Side-chain swaps in a minibinder directed at a DUF2141 domain protein

The starting design was an 84-residue helical minibinder, modelled against a DUF2141 domain-containing protein from Cytophagales. It sat mainly on the target's loops, which it met with an extended N-terminal segment and with its second and fourth helices.

Target sequence, possibly a single domain of the protein: MLIWPLCLLLFVSAHPVDQGIFIIQIQGLRNADGVATVALYEKDNHLSEDDVKATFKSTIKNNSAVIMTKPLDYGNYSVVVLHDENNNGKMDYNIVRMPKEGVGFSNNPKIGLSKPSFEATKVTLGEKEKKITIKMIYF

Starting binder sequence: EEFFWADEPIDLEEVRKNLELFKREIIEYLKKLFERLGIDDEKFRELVIEALRILTNADDAEAFYDAFEDFHHEFNKLIKEENQ

Predicted complex (target, then binder):
């Protein structure tokens, strides 16, 4: 009777990591040039290239784009959209340090002279699919 | 707490070298800010109109820089209140 070692191994098993996806509807893209790029962040430095969790890109049709992410761990995210019109893979700024291209943020906060906080943009992923709508802003 | 869009802040020496370009760019931005936020909200409208007046009439780079920093502070404060 050699059941005991197997039973012990079963008690060591970790629970599976729960995962879901975002389905991101992007609206108000001013033209179809370049791509819509989605970047996901988990903390306050949510516009820093060094702190991005994941990126996704889509072509643009009818002033809109839809992005479905790969599976992500449940948790809190800030979702940022860049309309990368010239395909240079980054946000371009003018001399007064304002974005030259369109941006959008989860929760669609009012946007002024500074980037919104992580807390203003935070969305919780805790289900298999979460749909969000992001409206683009141009400066 | 308050983050600029770019990691590199504007410094006074840049303003000294490029005052007319800074004026032109900020006036254009303020017009768009008025269209986006100021039409339907008196608090945003009043801040933008006052900023246009002060920044347009700034005679030197230091006056412009100080006025822009004051506007930046007051506008971000209002944005935070509205996003709560």

In the binder's N-terminal loop, W5 lay among largely hydrophobic target residues, including Y93, M98, P99, F105 and F139. Helix 2 ran from target I95 and V96 to K110, while helix 4 followed the target loop from P109 to S114. All structures described here were computed, and every verdict on binding came from a prediction of interface quality, with nothing measured. Each round made swaps in the best binder so far, called the incumbent.

Round 1 combined L37Q with I79A and ranked lower than the starting design. Binder L37 had rested against target K110, and I79 against K110 and G112. The glutamine only grazed that loop, and the alanine made no lasting contact. Lost nonpolar packing around the lysine was a plausible cause, although backbone hydrogen bonds from binder F3 and W5 also disappeared.

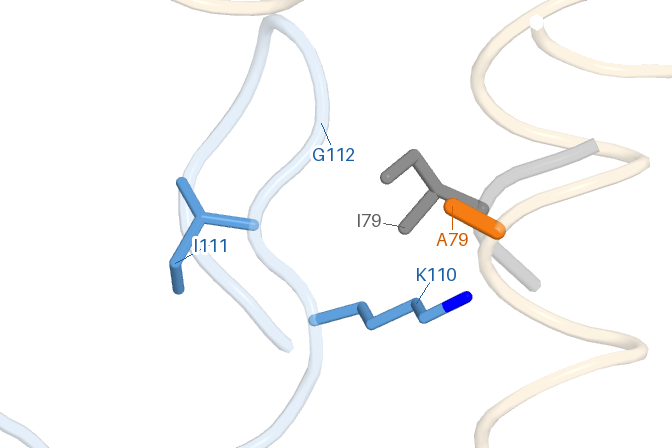
The I79A swap, with the old side chain in gray, the new one in orange, and target K110, I111 and G112 in blue. These views use one predicted model apiece and draw its polar contacts as dashes; some don't hold up in repeat predictions, and the text doesn't count them.

In round 2, L33F with I79A was less likely to bind, by the model. The phenylalanine reached target K110 and I111, where the leucine had hardly met the loop, and binder D41 gained a salt bridge to K110. However, A79 again lost contact, and binder R36 gave up its hydrogen bond to the backbone of target I111. Suspicion fell on the shared I79A, though it had not been tested alone.

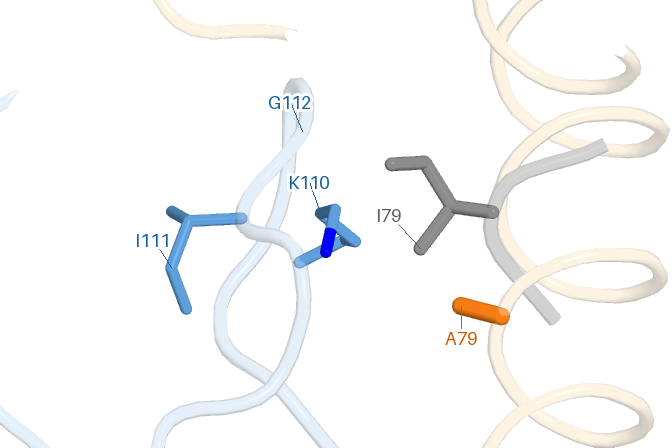
Binder I79A beside target K110, I111 and G112.

Round 3 introduced Y29L and F75A, which together were predicted to strengthen binding. The leucine kept the tyrosine's contacts with target M98, L113 and F139, but not its hydrogen bond to the G112 backbone. The alanine largely withdrew from target G112 and L113, while binder L33 settled against both and W5 reached target M91. Removing two bulky rings may have let the target loop seat better between the helices, though neither swap could be credited separately. Both were carried forward in the new incumbent.

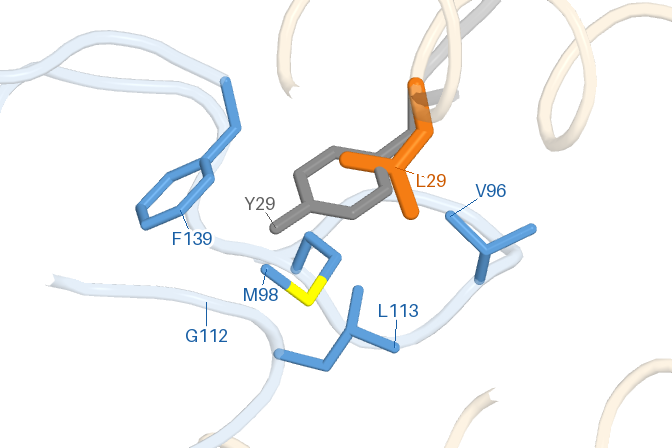
Binder Y29L among target V96, M98, G112, L113 and F139.

A6S and L33F, in round 4, ranked lower than this incumbent. The serine touched target Y93 and R97 as the alanine had. At binder position 33, the phenylalanine kept contact with target G112 but lost L113, and binder W5 lost target M91. A rigid ring may have fitted this loop less well than leucine, which would agree with round 2, but L33F had a companion swap both times.

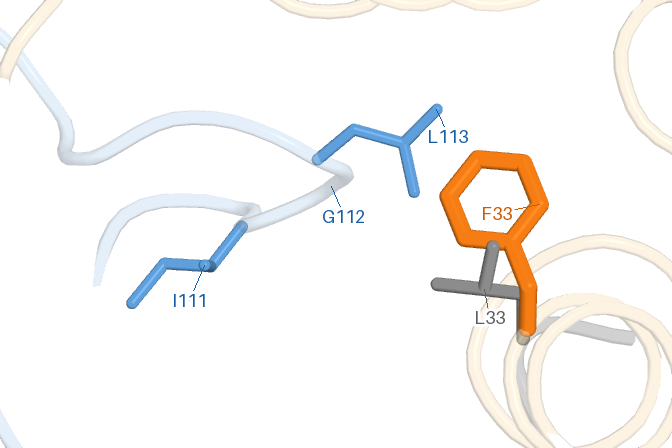
The L33F swap next to target I111, G112 and L113.

Round 5 tried F22W and N76W, and predicted binding weakened greatly. W22 lay against target I95 and V96, just as F22 had. Binder N76, however, had formed a hydrogen bond with target S114, which the tryptophan merely brushed. Binder L33 and L37 also lost their respective contacts with target G112 and K110, suggesting that the added bulk disturbed the seating of the helices.

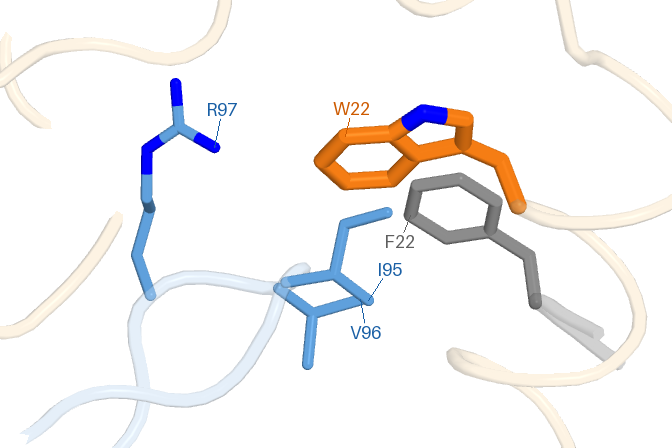
Binder F22W with target I95, V96 and R97.

With L37I and N76Y, the variant of round 6 ranked lower. The isoleucine failed to keep the leucine's contact with target K110, and the tyrosine leaned on target S114 without the asparagine's hydrogen bond. Isoleucine is as hydrophobic as leucine but branches nearer the backbone, so shape at position 37 may have mattered alongside the lost polar bond.

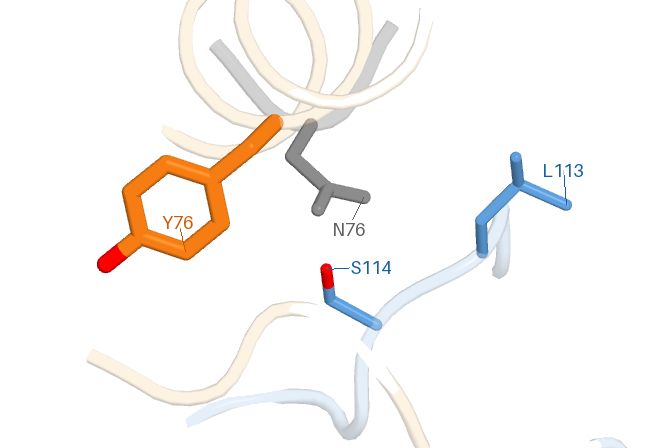
The N76Y swap beside target L113 and S114.

Round 7 paired F4S with F68Y, and the model found the result more likely to bind. Binder F4 had scarcely met target K115, whereas S4 formed a hydrogen bond to it through the backbone. Y68 came just within reach of target L113, where F68 had had no stable contact, and binder W5 added target L47. A small polar residue may have helped the N-terminal loop lie closer, although the tyrosine's share could not be separated. This variant became the incumbent, retaining Y29L and F75A.

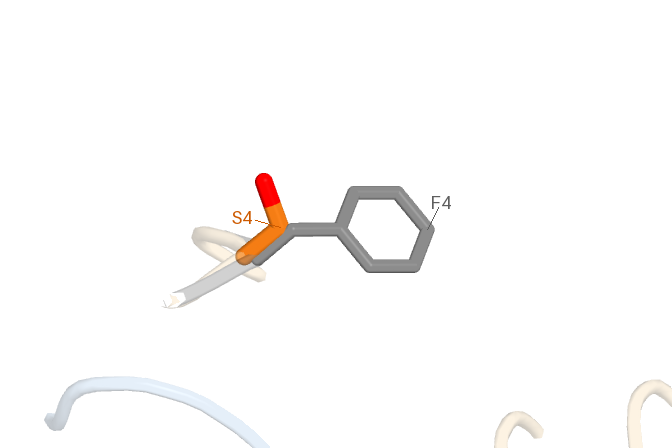
Binder F4S, with no target residue near enough to be drawn.

In round 8, W5I and N83E ranked far lower. The isoleucine retained only part of the tryptophan's site, losing target L47, M91, Y93, V103 and F139. Binder N83 had touched target P109 and bonded to the K110 backbone, whereas E83 met S117 and A120 instead. The whole binder shifted, and the backbone bonds from F3 and S4 to target K115 were lost. Either swap could have loosened an anchor.

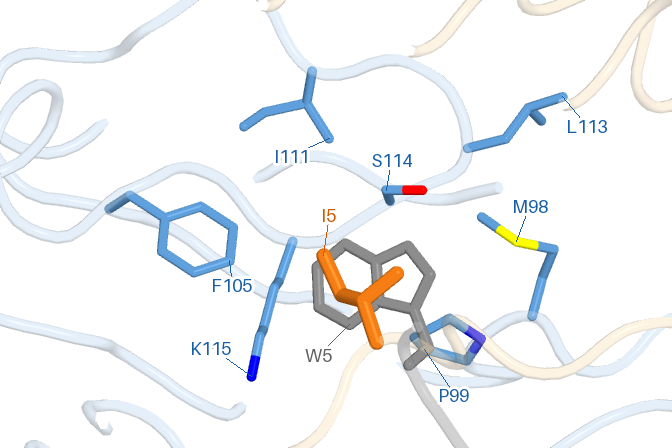
The W5I swap among target M98, P99, F105, I111, L113, S114 and K115.

W5E with I79A, in round 9, was much less likely to bind, by the model. No reliable placement emerged, so only the old contacts could be read. Binder W5 had filled a broad hydrophobic site, and I79 had lain against target K110. Burying a carboxylate in the tryptophan's place would be expected to be costly, and the alanine may have added to the loss.

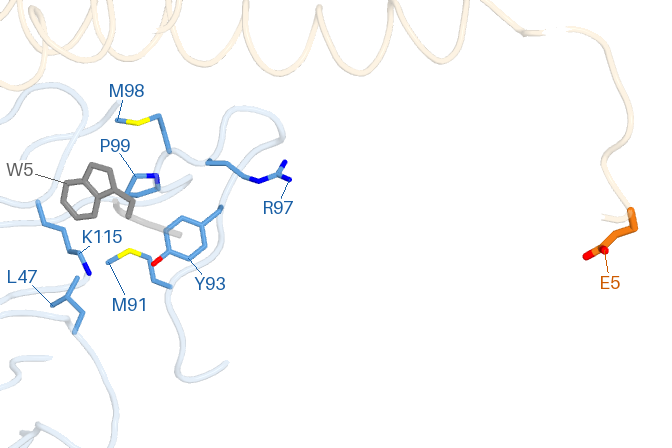
Binder W5E, laid onto the earlier design's pose, with target L47, M91, Y93, R97, M98, P99 and K115.

Round 10 made the swaps L21M and L37T, and the variant fell far below the incumbent. The model could not place it with confidence. The two leucines had contacted target I95 and K110 from opposite ends of helix 2. Methionine is more flexible, and threonine is shorter, polar and less suited to a helix, so both ends may have loosened.

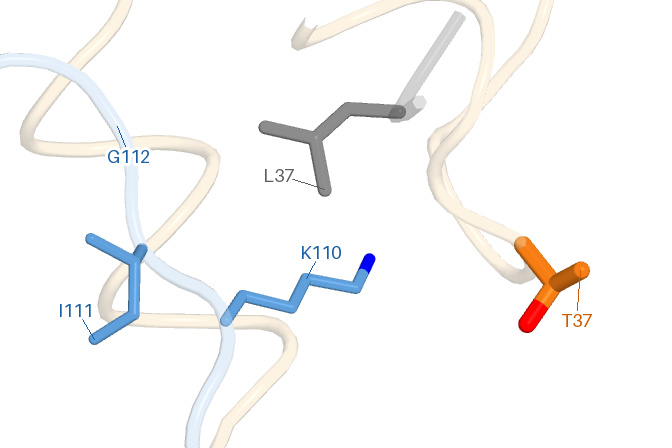
The L37T swap, overlaid on the earlier design's pose, near target K110, I111 and G112.

For round 11, L21W and Y68K were predicted to weaken binding sharply. Again the binding position was uncertain. Binder L21 had rested on target I95, where an indole may have been too large. Y68 had only skimmed target L113, so any harm from the lysine might instead have involved the binder's own packing.

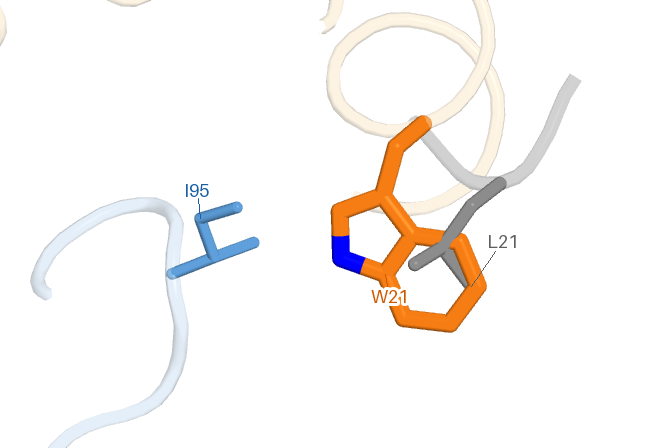
Binder L21W next to target I95.

Round 12 brought together L29S and D41S, which ranked much lower. Binder L29 had been seated against target M98 and L113, whereas the serine made only glancing contacts with N94, V96 and M98. D41S removed a salt bridge to target K110, and binder S4 lost its bond to target K115. A hydrophobic contact and a charge pair thus went together, and either could have explained the drop.

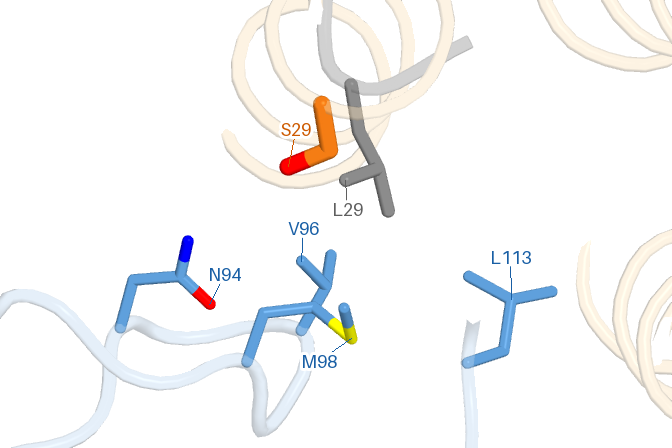
The L29S swap with target N94, V96, M98 and L113.

By the model, E14Y and L37A made binding far less likely in round 13. The tyrosine exchanged a salt bridge with target R97 for packing against I95 and R97 and a hydrogen bond to the I95 backbone. Binder E8 took up a salt bridge to R97, but A37 no longer reached target K110. The new contacts apparently did not repay the losses, and the loss at position 37 echoed rounds 1 and 6.

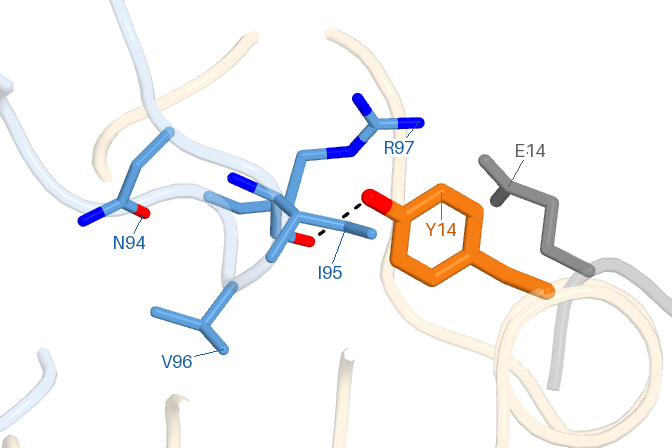
Binder E14Y alongside target N94, I95, V96 and R97.

Round 14 tested L29F with R36F, and the ranking dropped steeply. The predicted complex was too uncertain to interpret. In the incumbent, binder R36 had touched target I137 and formed a hydrogen bond to the I111 backbone, which a phenylalanine side chain cannot do. L29F also returned a ring to the position facing target M98 and L113, possibly crowding it.

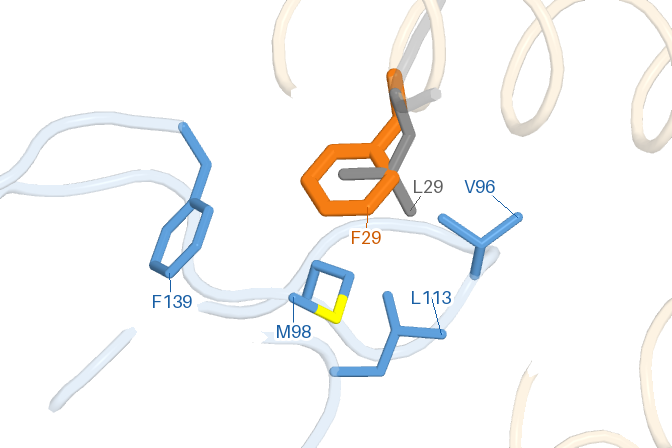
The L29F swap among target V96, M98, L113 and F139.

F22A and E25I followed in round 15 and greatly weakened predicted binding. No dependable pose was found. Binder F22 had covered target I95 and V96, and E25 had also touched I95. Alanine removed most of the nonpolar surface at position 22, and an isoleucine one helical turn away seemingly could not replace it.

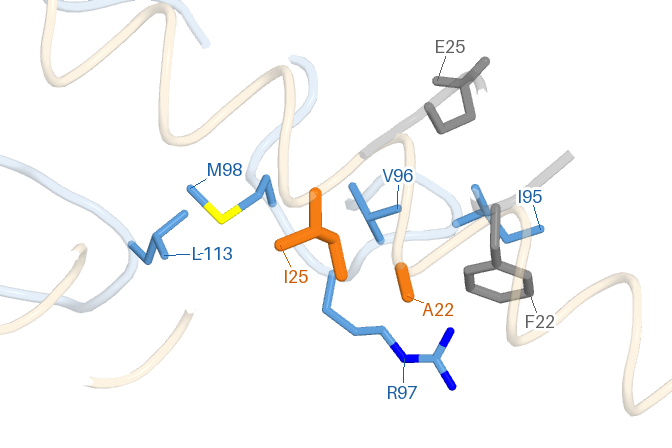
Binder E25I and F22A, laid onto the earlier design's pose, with target I95, V96, R97, M98 and L113.

In round 16, E25A and K32R ranked about level with the incumbent, which was kept. The arginine reproduced the lysine's contact with target F139 and its hydrogen bond to that backbone. The alanine only brushed target I95 and V96, so the glutamate's packing on I95 appeared dispensable, unless the two swaps offset each other.

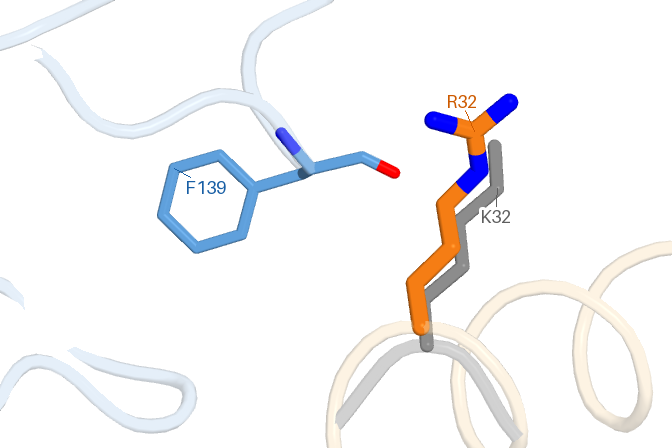
The K32R swap beside target F139.

Round 17 combined I10V with L21Y and ranked far lower. V10 still met target V96 and R97, and Y21 still met I95. Binder S4 lost its bond to target K115, while N18 gained contact with target I95. These modest changes did not explain so large a fall, although the other variants that replaced L21 had fared similarly.

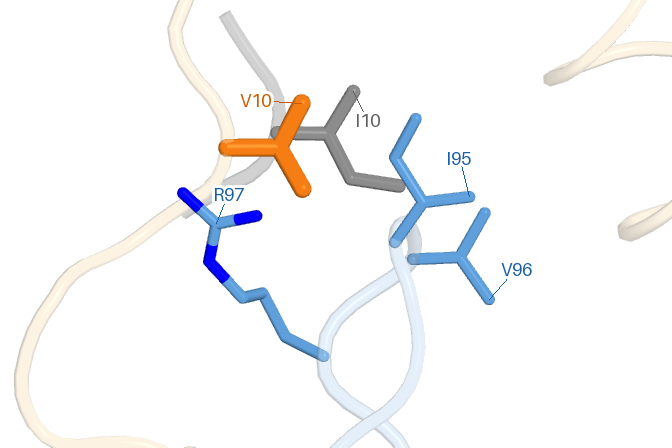
Binder I10V with target I95, V96 and R97.

L37M and F71N, the swaps of round 18, left the design much less likely to bind, by the model. Its position on the target could not be assigned reliably. Binder L37 and F71 had contacted target K110 and L113, respectively, on the same loop. Asparagine is a poor partner for a leucine side chain and may also have weakened the helical bundle, while the methionine's part remained unresolved.

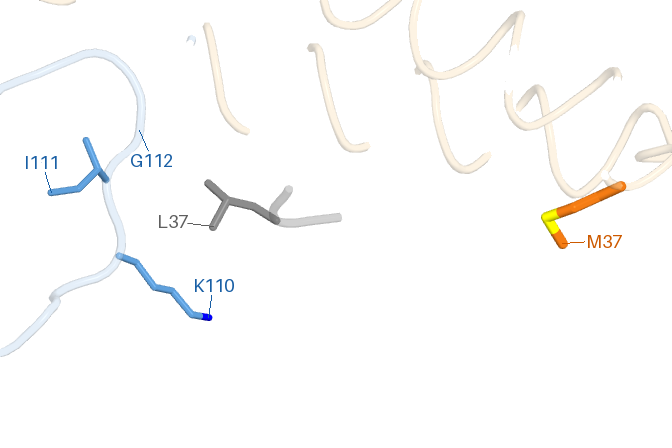
The L37M swap, overlaid on the earlier design's pose, beside target K110, I111 and G112.

Round 19 introduced W5F and I26V, leaving predicted binding essentially unchanged and the incumbent in place. The phenylalanine lost target L47, M91 and V103, but kept most of the site, including Y93 and F139, and added packing against I111 and L113. V26 touched target V96 as I26 had, while binder S4 lost its bond to target K115. Set beside the isoleucine and glutamate variants, this suggested that an aromatic ring at position 5 mattered more than the indole itself.

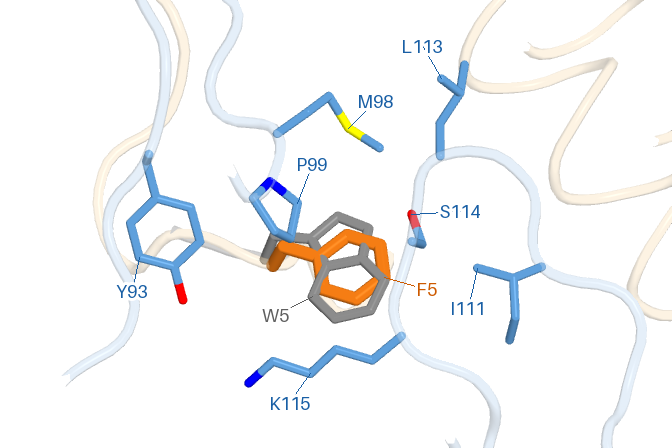
Binder W5F among target Y93, M98, P99, I111, L113, S114, K115 and F139.

The best design overall was therefore the incumbent from round 7, carrying F4S, Y29L, F68Y and F75A. It ranked far higher than the starting design, and its interface was predicted with confidence.

Final binder sequence: EEFSWADEPIDLEEVRKNLELFKREIIELLKKLFERLGIDDEKFRELVIEALRILTNADDAEAFYDAYEDFHHEANKLIKEENQ

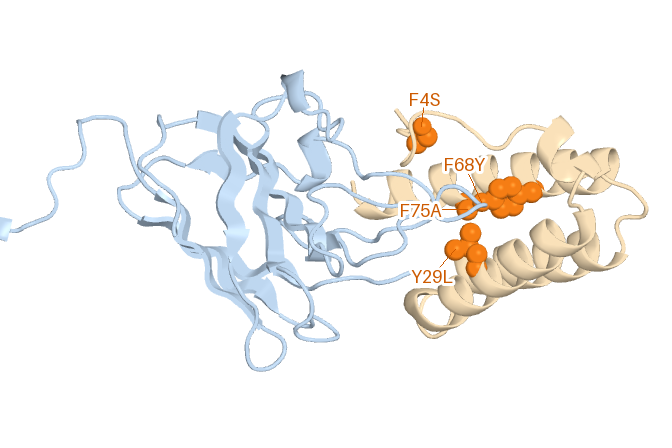
The whole final complex, with the target in pale blue, the binder in pale orange, and the side chains that differ from the start as orange spheres.

Because swaps always came in pairs, preferences at single positions remained inferences. The predictions favored an aromatic residue, tryptophan or phenylalanine, at binder position 5, in the site lined by target Y93, M98, P99, F105 and F139. Around it, the best design used backbone hydrogen bonds to target K115 and R97, a small serine at position 4, and a salt bridge from E14 to target R97. Along helix 2, the model favored binder L21 and F22 over the target's I95 and V96 patch, with leucines at 29, 33 and 37 following the target from M98 and L113 to K110. Binder F71 and I79 supplied further nonpolar contact with that loop, and a small A75 was favored in company with L29.

Among polar residues, the higher-ranked designs kept binder D41 opposite target K110, along with hydrogen bonds from binder R36, N76 and N83 to target I111, S114 and K110, respectively. There appeared to be room for alanine at binder position 25, valine at 26 and arginine at 32. The predictions argued against nonaromatic residues at 5, replacing the leucines at 21 or 37, shrinking or adding polarity at 22, 29, 71 or 79, and placing bulky rings at 29, 33, 36 or 76.